# A nanobody against a VapC family toxin

A protein surface that mixes hydrophobic side chains with exposed backbone sets a binder two tasks. It must cover the nonpolar groups closely, and it must supply hydrogen-bond partners for any backbone it takes away from water. That is the problem at this site on a type II toxin-antitoxin system VapC family toxin from an unclassified Moorena, where loops are flanked by helices bearing charged residues.

Target sequence: MRSAIVIAPQNLIELWNVCTRPSKNNGLGFTLSQTKAEIDRLKRLFVFIPDTHKIYSEWEKLVTIYEVKGVKVHDARLVAFMKVHDLSHILSFNIRDFRRFGDEVIPVHPKDIFDTTE

Starting nanobody, 112 residues: EVQLVESGGGLVQAGGSLRLSCVASGINISNNAMAWYRQPPGNERDWVATIFREATFYADSVKGRFTVSRDNAKNTLYLQMNSLEPEDTATYYCWDQLTTIWGQGTLVTVSS

A model of the two together, with the target as the first chain:
């Protein structure tokens, strides 16, 4: 196991979305206070690294090279974050979505790290 | 009460070095991710470096010039700044990821 796994702003933003979405809409139905507590818990477990100015230009290169379309552009943004920070591992709920990027990144599902039951 | 107190800032000529310190009280920083941020005059606060256990991470603008470290016995975070440039002029802040507490900052001025 590596000594640290990085969490991006995008991971936390996506978590906020899932936490606050109603249970009937495939969310957790959390209050804002509960959601903030989950954000804080992830920051205890992972190293938060903020976005930088270079992420957009790297994202543009990736979506062009890999011909990324639709909602998958958001996965490409996370790969751009990884490349800008020279990181190999990133959290994702959608591990399969990163396969098109080959060996550039290694996605890690939160359940493989947390003691969670989904 | 949790406090982070930065020190070591000052005036230095370009090419020079400074070491910043951040003494923590009320928390044990050995298990926390700790970071340095800086706020250049008239600009937003920018991330500089993070340490978590033995892993360190740096903004591109400071890689190879700055080193973040921690002395757990002294509950103190350090930032060694070498090859300083005028663009490094800023108020430097210590930050604790767990509590989200900031220090009061220490001013670094790099003259050309």
């Amino acid at each position: 196991m590596r000594s640290a796994i990085v969490i991006a702003p995008q991971n936390l933003i996506e978590l906020w979305n899932v936490c606050t979405r109603p249970s009937k809409n495939n969310g957790l139905g959390f209050t804002l206070s509960q959601t903030k507590a989950e954000i804080d818990r992830l920051k205890r477990l992972f190293v938060f690294i903020p976005d930088t100015h270079k992420i957009y230009s790297e994202w543009e290169k990736l979506v062009t090279i890999y011909e990324v379309k639709g909602v998958k552009v958001h996965d490409a943004r996370l790969v751009a974050f990884m490349k800008v920070h020279d990181l190999s591992h990133i959290l994702s709920f959608n591990i399969r979505d990163f396969r098109r990027f080959g060996d550039e990144v290694i996605p890690v599902h939160p359940k493989d790290i947390f003691d969670t039951t989904e | 009460e949790v406090q982070l107190v930065e020190s070591g800032g000052g005036l230095v000529q370009a090419g020079g070095s400074l070491r910043l310190s951040c003494v923590a009280s009320g928390i044990n920083i050995s298990n926390n991710a700790m970071a340095w941020y800086r706020q250049p005059p008239g600009n937003e606060r920018d991330w500089v470096a993070t340490i978590f256990r033995e892993a360190t991470f740096y903004a591109d603008s400071v890689k190879g010039r700055f080193t973040v470290s921690r002395d757990n016995a002294k509950n103190t975070l350090y930032l060694q700044m070498n090859s300083l440039e005028p663009e490094d002029t800023a108020t430097y802040y210590c930050w604790d990821q767990l509590t989200t507490i900031w220090g009061q900052g220490t001013l670094v001025t790099v003259s050309s």

All structures and outcomes here are computed by a prediction model, not measured. Numbering runs sequentially along each chain and follows no antibody scheme.

In the starting model, the binder's framework Trp47 lies against target Ile49, Pro50 and His85, and its Asp60 forms a salt bridge with target Lys54. The binding loops CDR2 and CDR3 supply the other main contacts. Each step applies several mutations, always in the binder, to the best design so far.

## CDR2 and the target's N-terminal segment

Step 1 changes Arg53 to Gly, Ala55 to Gly and Phe57 to Met, and the predicted complex seems more loosely bound. All three lie in CDR2. Arg53 has no lasting contact and Ala55 only grazes target Ala4, but Phe57 covers a hydrophobic patch of target Val6, Val47, Ile49 and Leu87. The variant has no reliable placement. Losing the ring may weaken the packing, and the glycines may loosen the loop. The starting design stays.

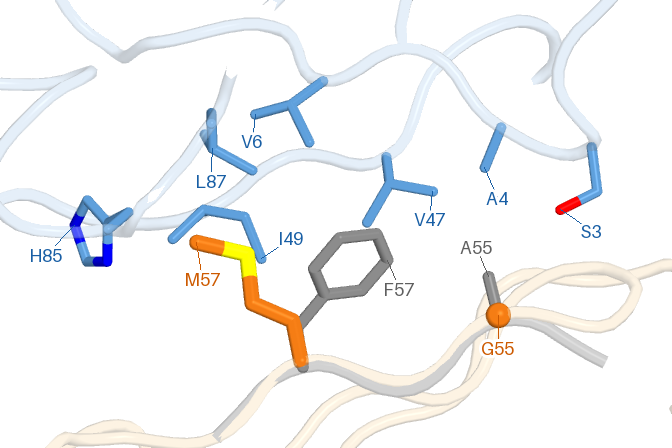
Phe57 to Met and Ala55 to Gly, overlaid on the earlier pose near target Ala4, Val6, Val47, Ile49 and Leu87, with old side chains gray, new ones orange and target residues blue. Dashes in these pictures mark polar contacts in a single prediction; some don't hold up in repeat predictions, and the text doesn't count them.

In step 2, the predicted effect of Met34 to Ile, Arg53 to Tyr and Ala55 to Ser on binding is a large improvement. Ser55 adds a hydroxyl where alanine had only a methyl, and it hydrogen-bonds to the backbone of target Ala4. Binder Gln97 also gains packing against target Val47. Positions 34, in CDR1, and 53 make no steady contact before or after. The new hydrogen bond is a plausible cause, though it is not tested alone. All three mutations are carried forward.

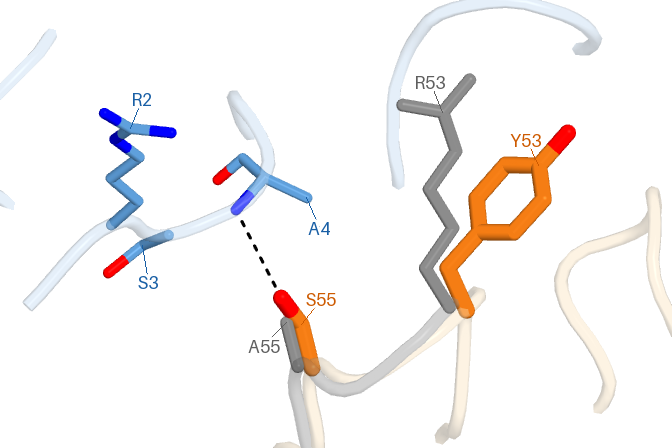
Ala55 to Ser and Arg53 to Tyr beside target Arg2, Ser3 and Ala4.

## CDR3 and the backbone from target Lys43 to Phe48

Step 3 changes Phe57 to Val, Trp95 to Ile and Gln97 to Asp, and by the model's reckoning this is a far weaker binder than the best design so far. In CDR3, Trp95 rests on target Phe48, while Gln97 hydrogen-bonds to the backbone of target Lys43, Phe46 and Phe48. A glutamine amide both donates and accepts hydrogen bonds, whereas the shorter aspartate normally only accepts. With two aromatic rings also removed, the model finds no convincing arrangement, and the variant is dropped.

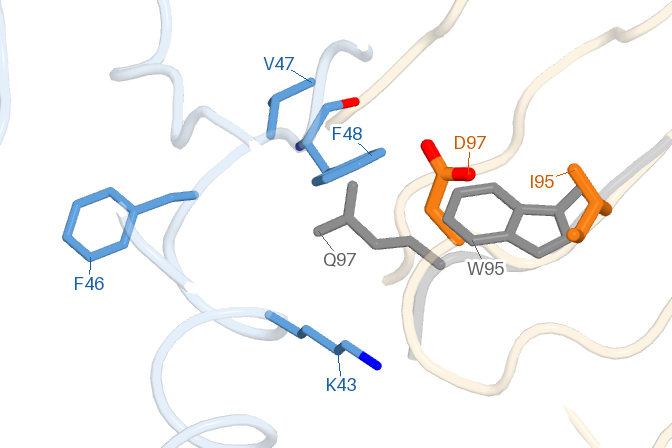
Gln97 to Asp and Trp95 to Ile, overlaid on the earlier pose near target Lys43, Phe46, Val47 and Phe48.

Step 4 assesses Ser55 to Tyr, Phe57 to Ser and Gln97 to Met, and predicted binding is much weaker. Methionine has roughly glutamine's length but lacks its amide, serine is too small to cover the patch under Phe57, and tyrosine puts a bulky ring where a short hydroxyl meets target Ala4. Any of these could explain why no dependable pose emerges. None is kept.

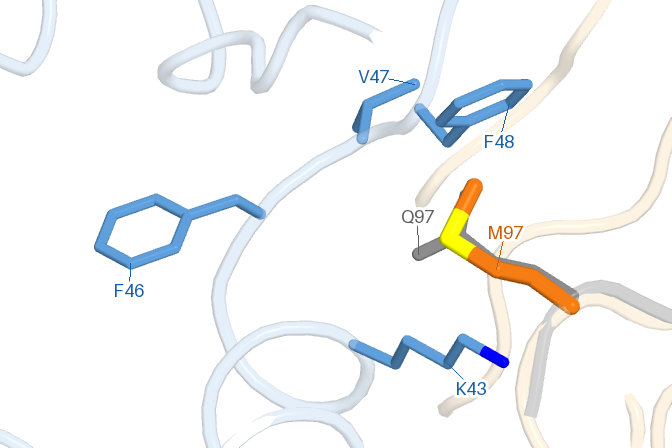
Gln97 to Met, overlaid on the earlier pose near target Lys43, Phe46, Val47 and Phe48.

Where step 5 changes Ser55 to Asn, Phe57 to Pro and Gln97 to Ile, predicted affinity falls sharply. The placement is again uncertain. Isoleucine offers the target backbone no side-chain hydrogen bonds, and proline removes the aromatic face while constraining CDR2. Asparagine is polar but may not match serine's geometry. The step 2 design stands.

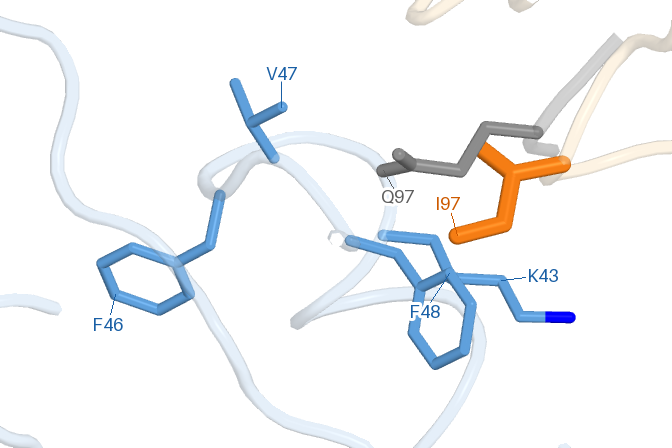
Gln97 to Ile, overlaid on the earlier pose near target Lys43, Phe46, Val47 and Phe48.

With Ser55 to Ile, Phe57 to Tyr and Gln97 to Arg in step 6, the modelled complex seems far more loosely bound. No trustworthy pose results. Isoleucine forfeits the hydroxyl that meets target Ala4, and tyrosine brings one to a nonpolar patch. Arginine can donate hydrogen bonds, but it is longer than glutamine and carries positive charge toward target Lys43 and Arg44. The variant is set aside.

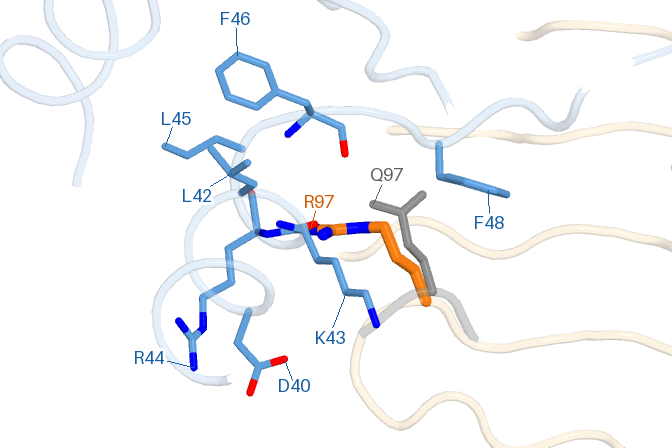
Gln97 to Arg, overlaid on the earlier pose near target Lys43, Arg44, Phe46 and Phe48.

In step 7, the computed effect of Phe52 to Gln, Gln97 to Glu and Leu98 to Val on binding is a large reduction. Phe52 packs against target Leu45 and Val47, and Leu98 against target Arg44, but the variant cannot be placed with confidence. Glutamate keeps glutamine's shape while losing its donor group, which suggests that shape alone is insufficient at 97. A polar residue at 52 and a shorter one at 98 could also contribute. Nothing is carried forward.

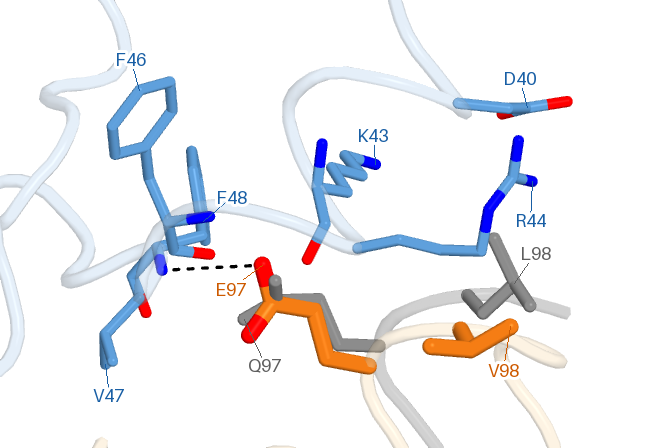
Gln97 to Glu and Leu98 to Val near target Lys43, Arg44, Phe46 and Phe48.

## Around target Val47, Arg2 and Arg44

Step 8 changes Asn28 to Thr, Thr50 to Ser and Phe52 to Met, and the model rates the variant a stronger binder than the best design so far. Met52 retains the contacts with target Leu45 and Val47 and adds Ala4 and Phe46, perhaps because a flexible chain follows this surface better than a flat ring. Ser50, like threonine before it, only brushes the target, and position 28 stays out of contact. Binder Ala33, Tyr53 and Glu54 gain packing against target Val47, Ala4 and Met1, respectively. All three mutations are adopted, with their separate shares unknown.

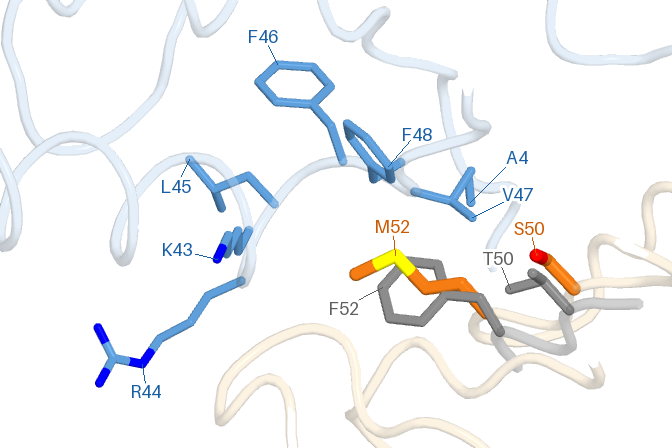
Phe52 to Met and Thr50 to Ser near target Ala4, Leu45, Phe46, Val47 and Phe48.

Step 9 examines Tyr53 to His, Glu54 to Tyr and Leu98 to Ile, and predicted binding is much weaker. In the best design so far, Tyr53 hydrogen-bonds to target Arg2 and packs against it and Ala4. Glu54 lies on target Met1 and pairs backbone to backbone with Arg2, while Leu98 touches target Asp40 and Arg44. The variant has no secure pose, possibly because the shorter histidine and bulkier tyrosine upset the fit to the N-terminus. It is discarded.

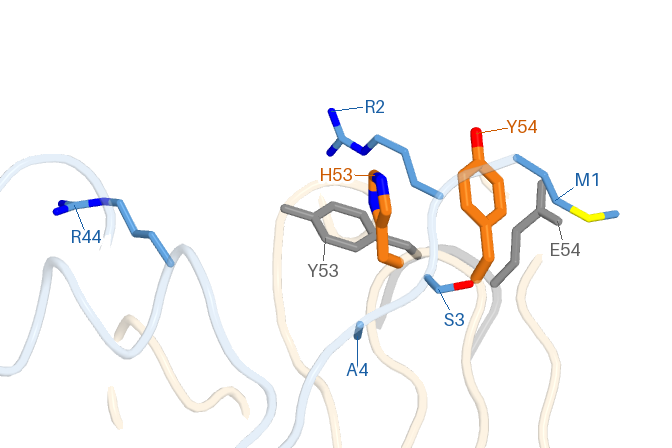
Tyr53 to His and Glu54 to Tyr, overlaid on the earlier pose near target Met1, Arg2, Ser3 and Ala4.

Where step 10 changes Ser50 to Thr, Met52 to Leu and Tyr53 to Arg, predicted affinity slips. Thr50 packs against target Val47, but the branched Leu52 keeps only target Phe46 and Val47, and Arg53 loses tyrosine's hold on Arg2 and Ala4. Binder Ala33, Trp47 and Glu54 also lose contacts, and binder Asp60 comes near the like-charged target Asp86. New packing by Phe57 on target Ala4 and Leu98 on target Lys43 apparently does not compensate. The step 8 design remains.

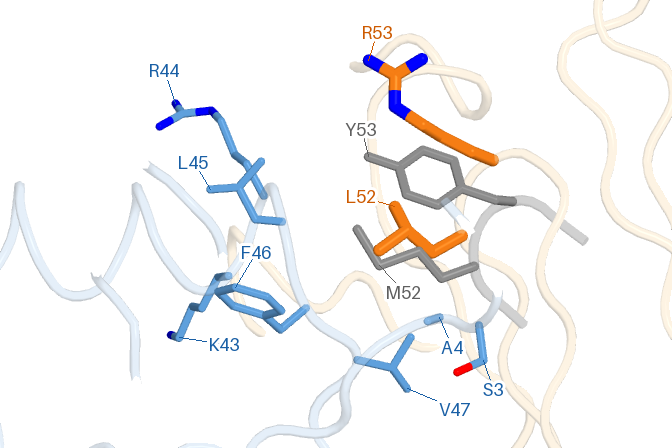
Met52 to Leu and Tyr53 to Arg near target Ala4, Leu45, Phe46 and Val47.

With Asn32 to Arg, Leu98 to Ile and Thr100 to Asp in step 11, the predicted complex seems more tightly bound. Ile98 keeps the packing against target Arg44 but gives up Asp40. Asp100 loses threonine's faint touch on target Lys43, and position 32 makes no steady contact either way. These contacts do not explain the gain. The result does suggest that Ile98 was not the main difficulty in step 9. All three mutations are kept.

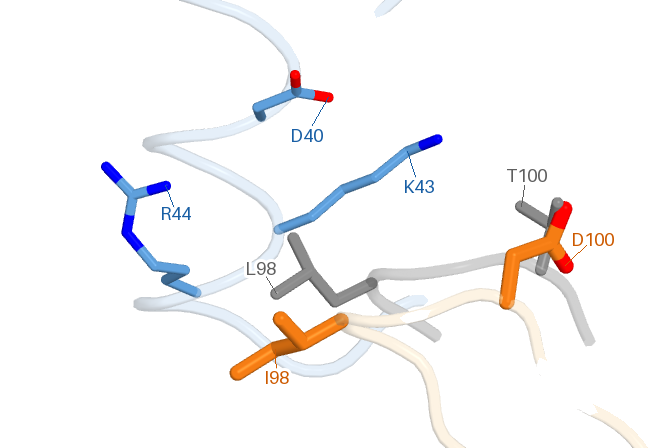
Leu98 to Ile and Thr100 to Asp near target Asp40, Lys43 and Arg44.

## The CDR2 face and its neighbors

In step 12, the predicted effect of Ser50 to Phe, Tyr53 to Glu and Phe57 to Ala on binding is a steep reduction. The model cannot settle on a pose. Alanine would leave the hydrophobic patch largely uncovered, while a ring at 50 may crowd target Val47 and Phe48. Glutamate could in principle pair with target Arg2, but it lacks tyrosine's packing surface. The variant is not retained.

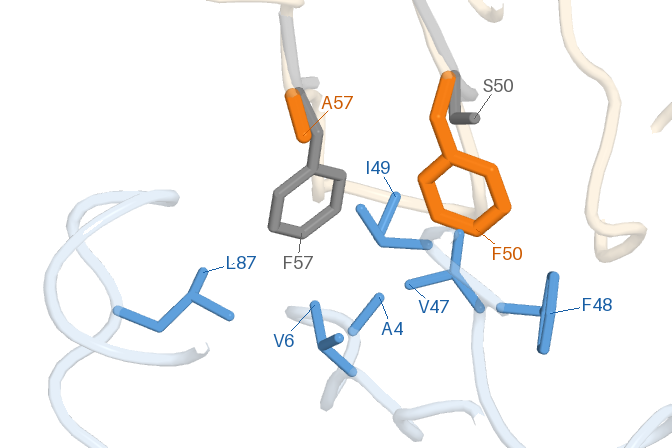
Phe57 to Ala and Ser50 to Phe, overlaid on the earlier pose near target Val6, Val47, Phe48, Ile49 and Leu87.

Step 13 changes Ser50 to Ala, Tyr53 to Lys and Ile98 to Tyr, and by the model's estimate this is a far weaker binder. The nanobody adopts a different pose, with Lys53 against target Asp86 instead of Arg2 and Ala4. Tyr98 has no stable contact, and Ala50 only skims target Val47. Positive charge at 53 may suit the neighborhood of Arg2 poorly, though the shift cannot be assigned to one mutation. The step 11 design stays.

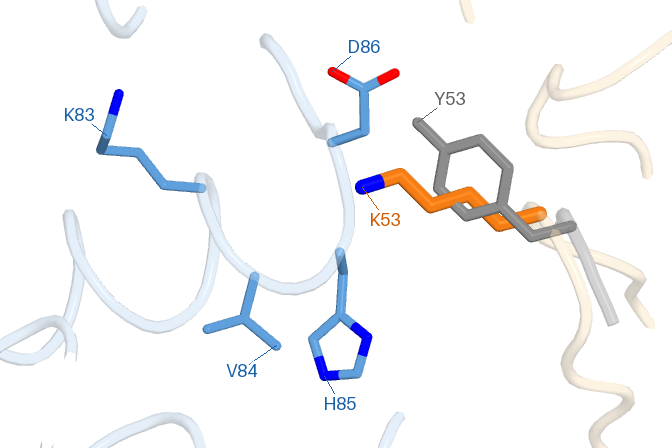
Tyr53 to Lys near target Lys83, Val84, His85 and Asp86, with the old binder overlaid on the new pose.

Step 14 assesses Met52 to Ile, Ser55 to Gln and Trp95 to Leu, and computed binding is much weaker. No firm placement is found. Isoleucine branches near the backbone and may miss methionine's span from target Ala4 to Leu45, while glutamine may be too long for serine's hydrogen bond. Trp95 now only grazes target Phe48, but it could still support the binder's own structure. None is adopted.

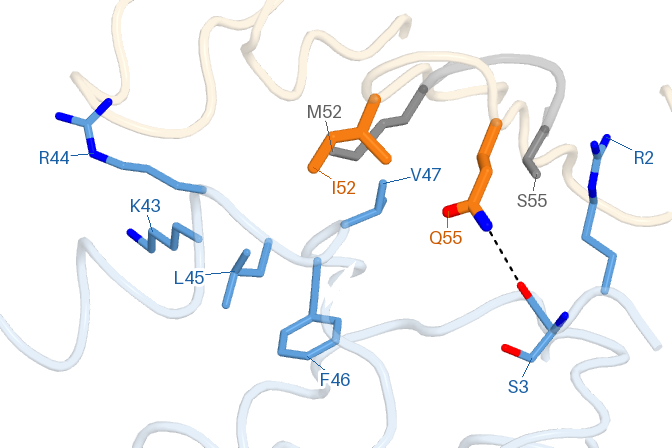
Met52 to Ile and Ser55 to Gln near target Arg2, Leu45, Phe46 and Val47.

Where step 15 changes Ala33 to Phe, Glu54 to Gln and Trp95 to Asp, predicted affinity drops steeply. The pose is unresolved. Ala33 already touches target Val47, so a ring may not fit, and Asp95 would put charge near target Phe48. Gln54 could keep the backbone pairing with target Arg2, but it removes a negative charge near that residue. The variant is dropped.

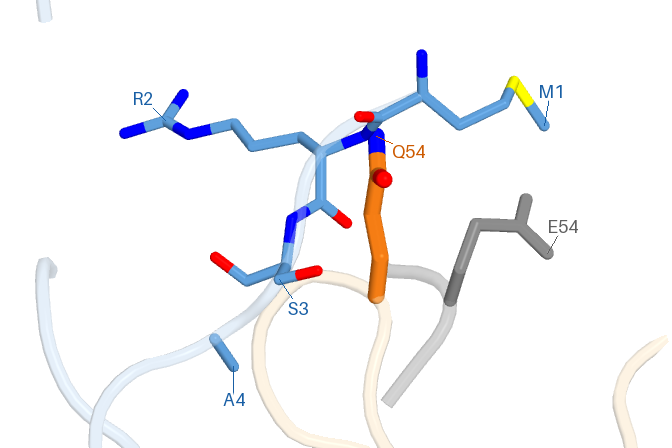
Glu54 to Gln, overlaid on the earlier pose near target Met1, Arg2, Ser3 and Ala4.

With Tyr53 to Ser, Glu54 to Leu and Ser55 to Leu in step 16, the modelled complex seems far more loosely bound. The stretch facing target Met1, Arg2 and Ala4 loses its ring, its charge and its well-placed hydroxyl together, which may be why no credible pose appears. The best design so far is unchanged.

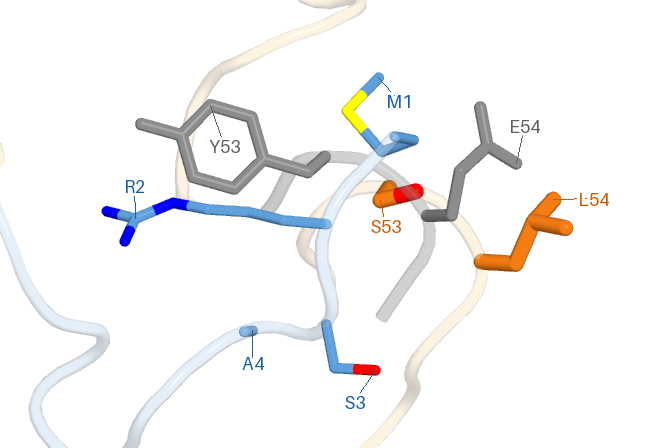
Tyr53 to Ser and Glu54 to Leu near target Met1, Arg2, Ser3 and Ala4.

In step 17, the predicted effect of Met52 to Phe, Ser55 to Leu and Phe57 to Tyr on binding is a large reduction. The variant has no reliable placement. Earlier designs dock with Phe52, so suspicion falls more on Leu55, which cannot make serine's hydrogen bond to target Ala4, and on the hydroxyl that Tyr57 brings to the hydrophobic patch. These mutations are also left behind.

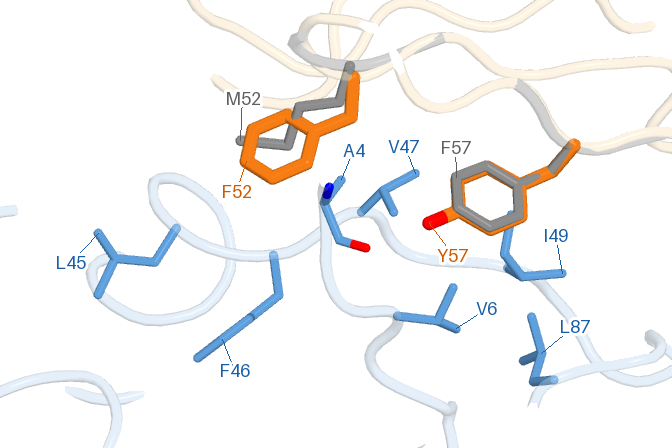
Phe57 to Tyr and Met52 to Phe, overlaid on the earlier pose near target Val6, Leu45, Val47, Ile49 and Leu87.

## The whole interface

The best design overall is that of step 11, which combines the mutations of steps 2, 8 and 11. Its interface is confidently modelled, and it is predicted to bind far better than the starting nanobody.

Final sequence: EVQLVESGGGLVQAGGSLRLSCVASGITISNRAIAWYRQPPGNERDWVASIMYESTFYADSVKGRFTVSRDNAKNTLYLQMNSLEPEDTATYYCWDQITDIWGQGTLVTVSS

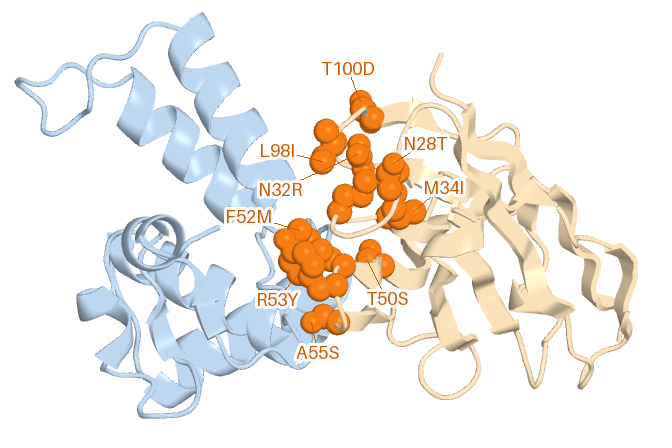
The final complex, with the target pale blue, the binder pale orange and side chains that differ from the start shown as orange spheres.

The predictions favor a hydrophobic center bordered by hydrogen bonds to the target's backbone. The center takes a nonpolar ring, binder Phe57, over target Val6, Val47, Ile49 and Leu87, and a flexible Met52 between target Ala4 and Leu45 to Val47. At the borders, the neutral amide of binder Gln97 meets the backbone of target Lys43, Phe46 and Phe48, and the small hydroxyl of Ser55 meets that of Ala4. Binder Tyr53 and Glu54 hold the N-terminus, and Ile98 rests on target Arg44. Framework Trp47 and Asp60 supply packing and a salt bridge, though neither is varied.

The predictions disfavor smaller or more polar residues at binder position 57, charged or purely nonpolar ones at 97, and larger ones at 55. They also argue against bulk at 33 and 50 and against replacing Tyr53, Glu54 or Trp95. Because every mutation is made alongside others, these preferences are inferences from groups, best supported at 55, 57 and 97, where many different replacements accompany weaker predicted binding.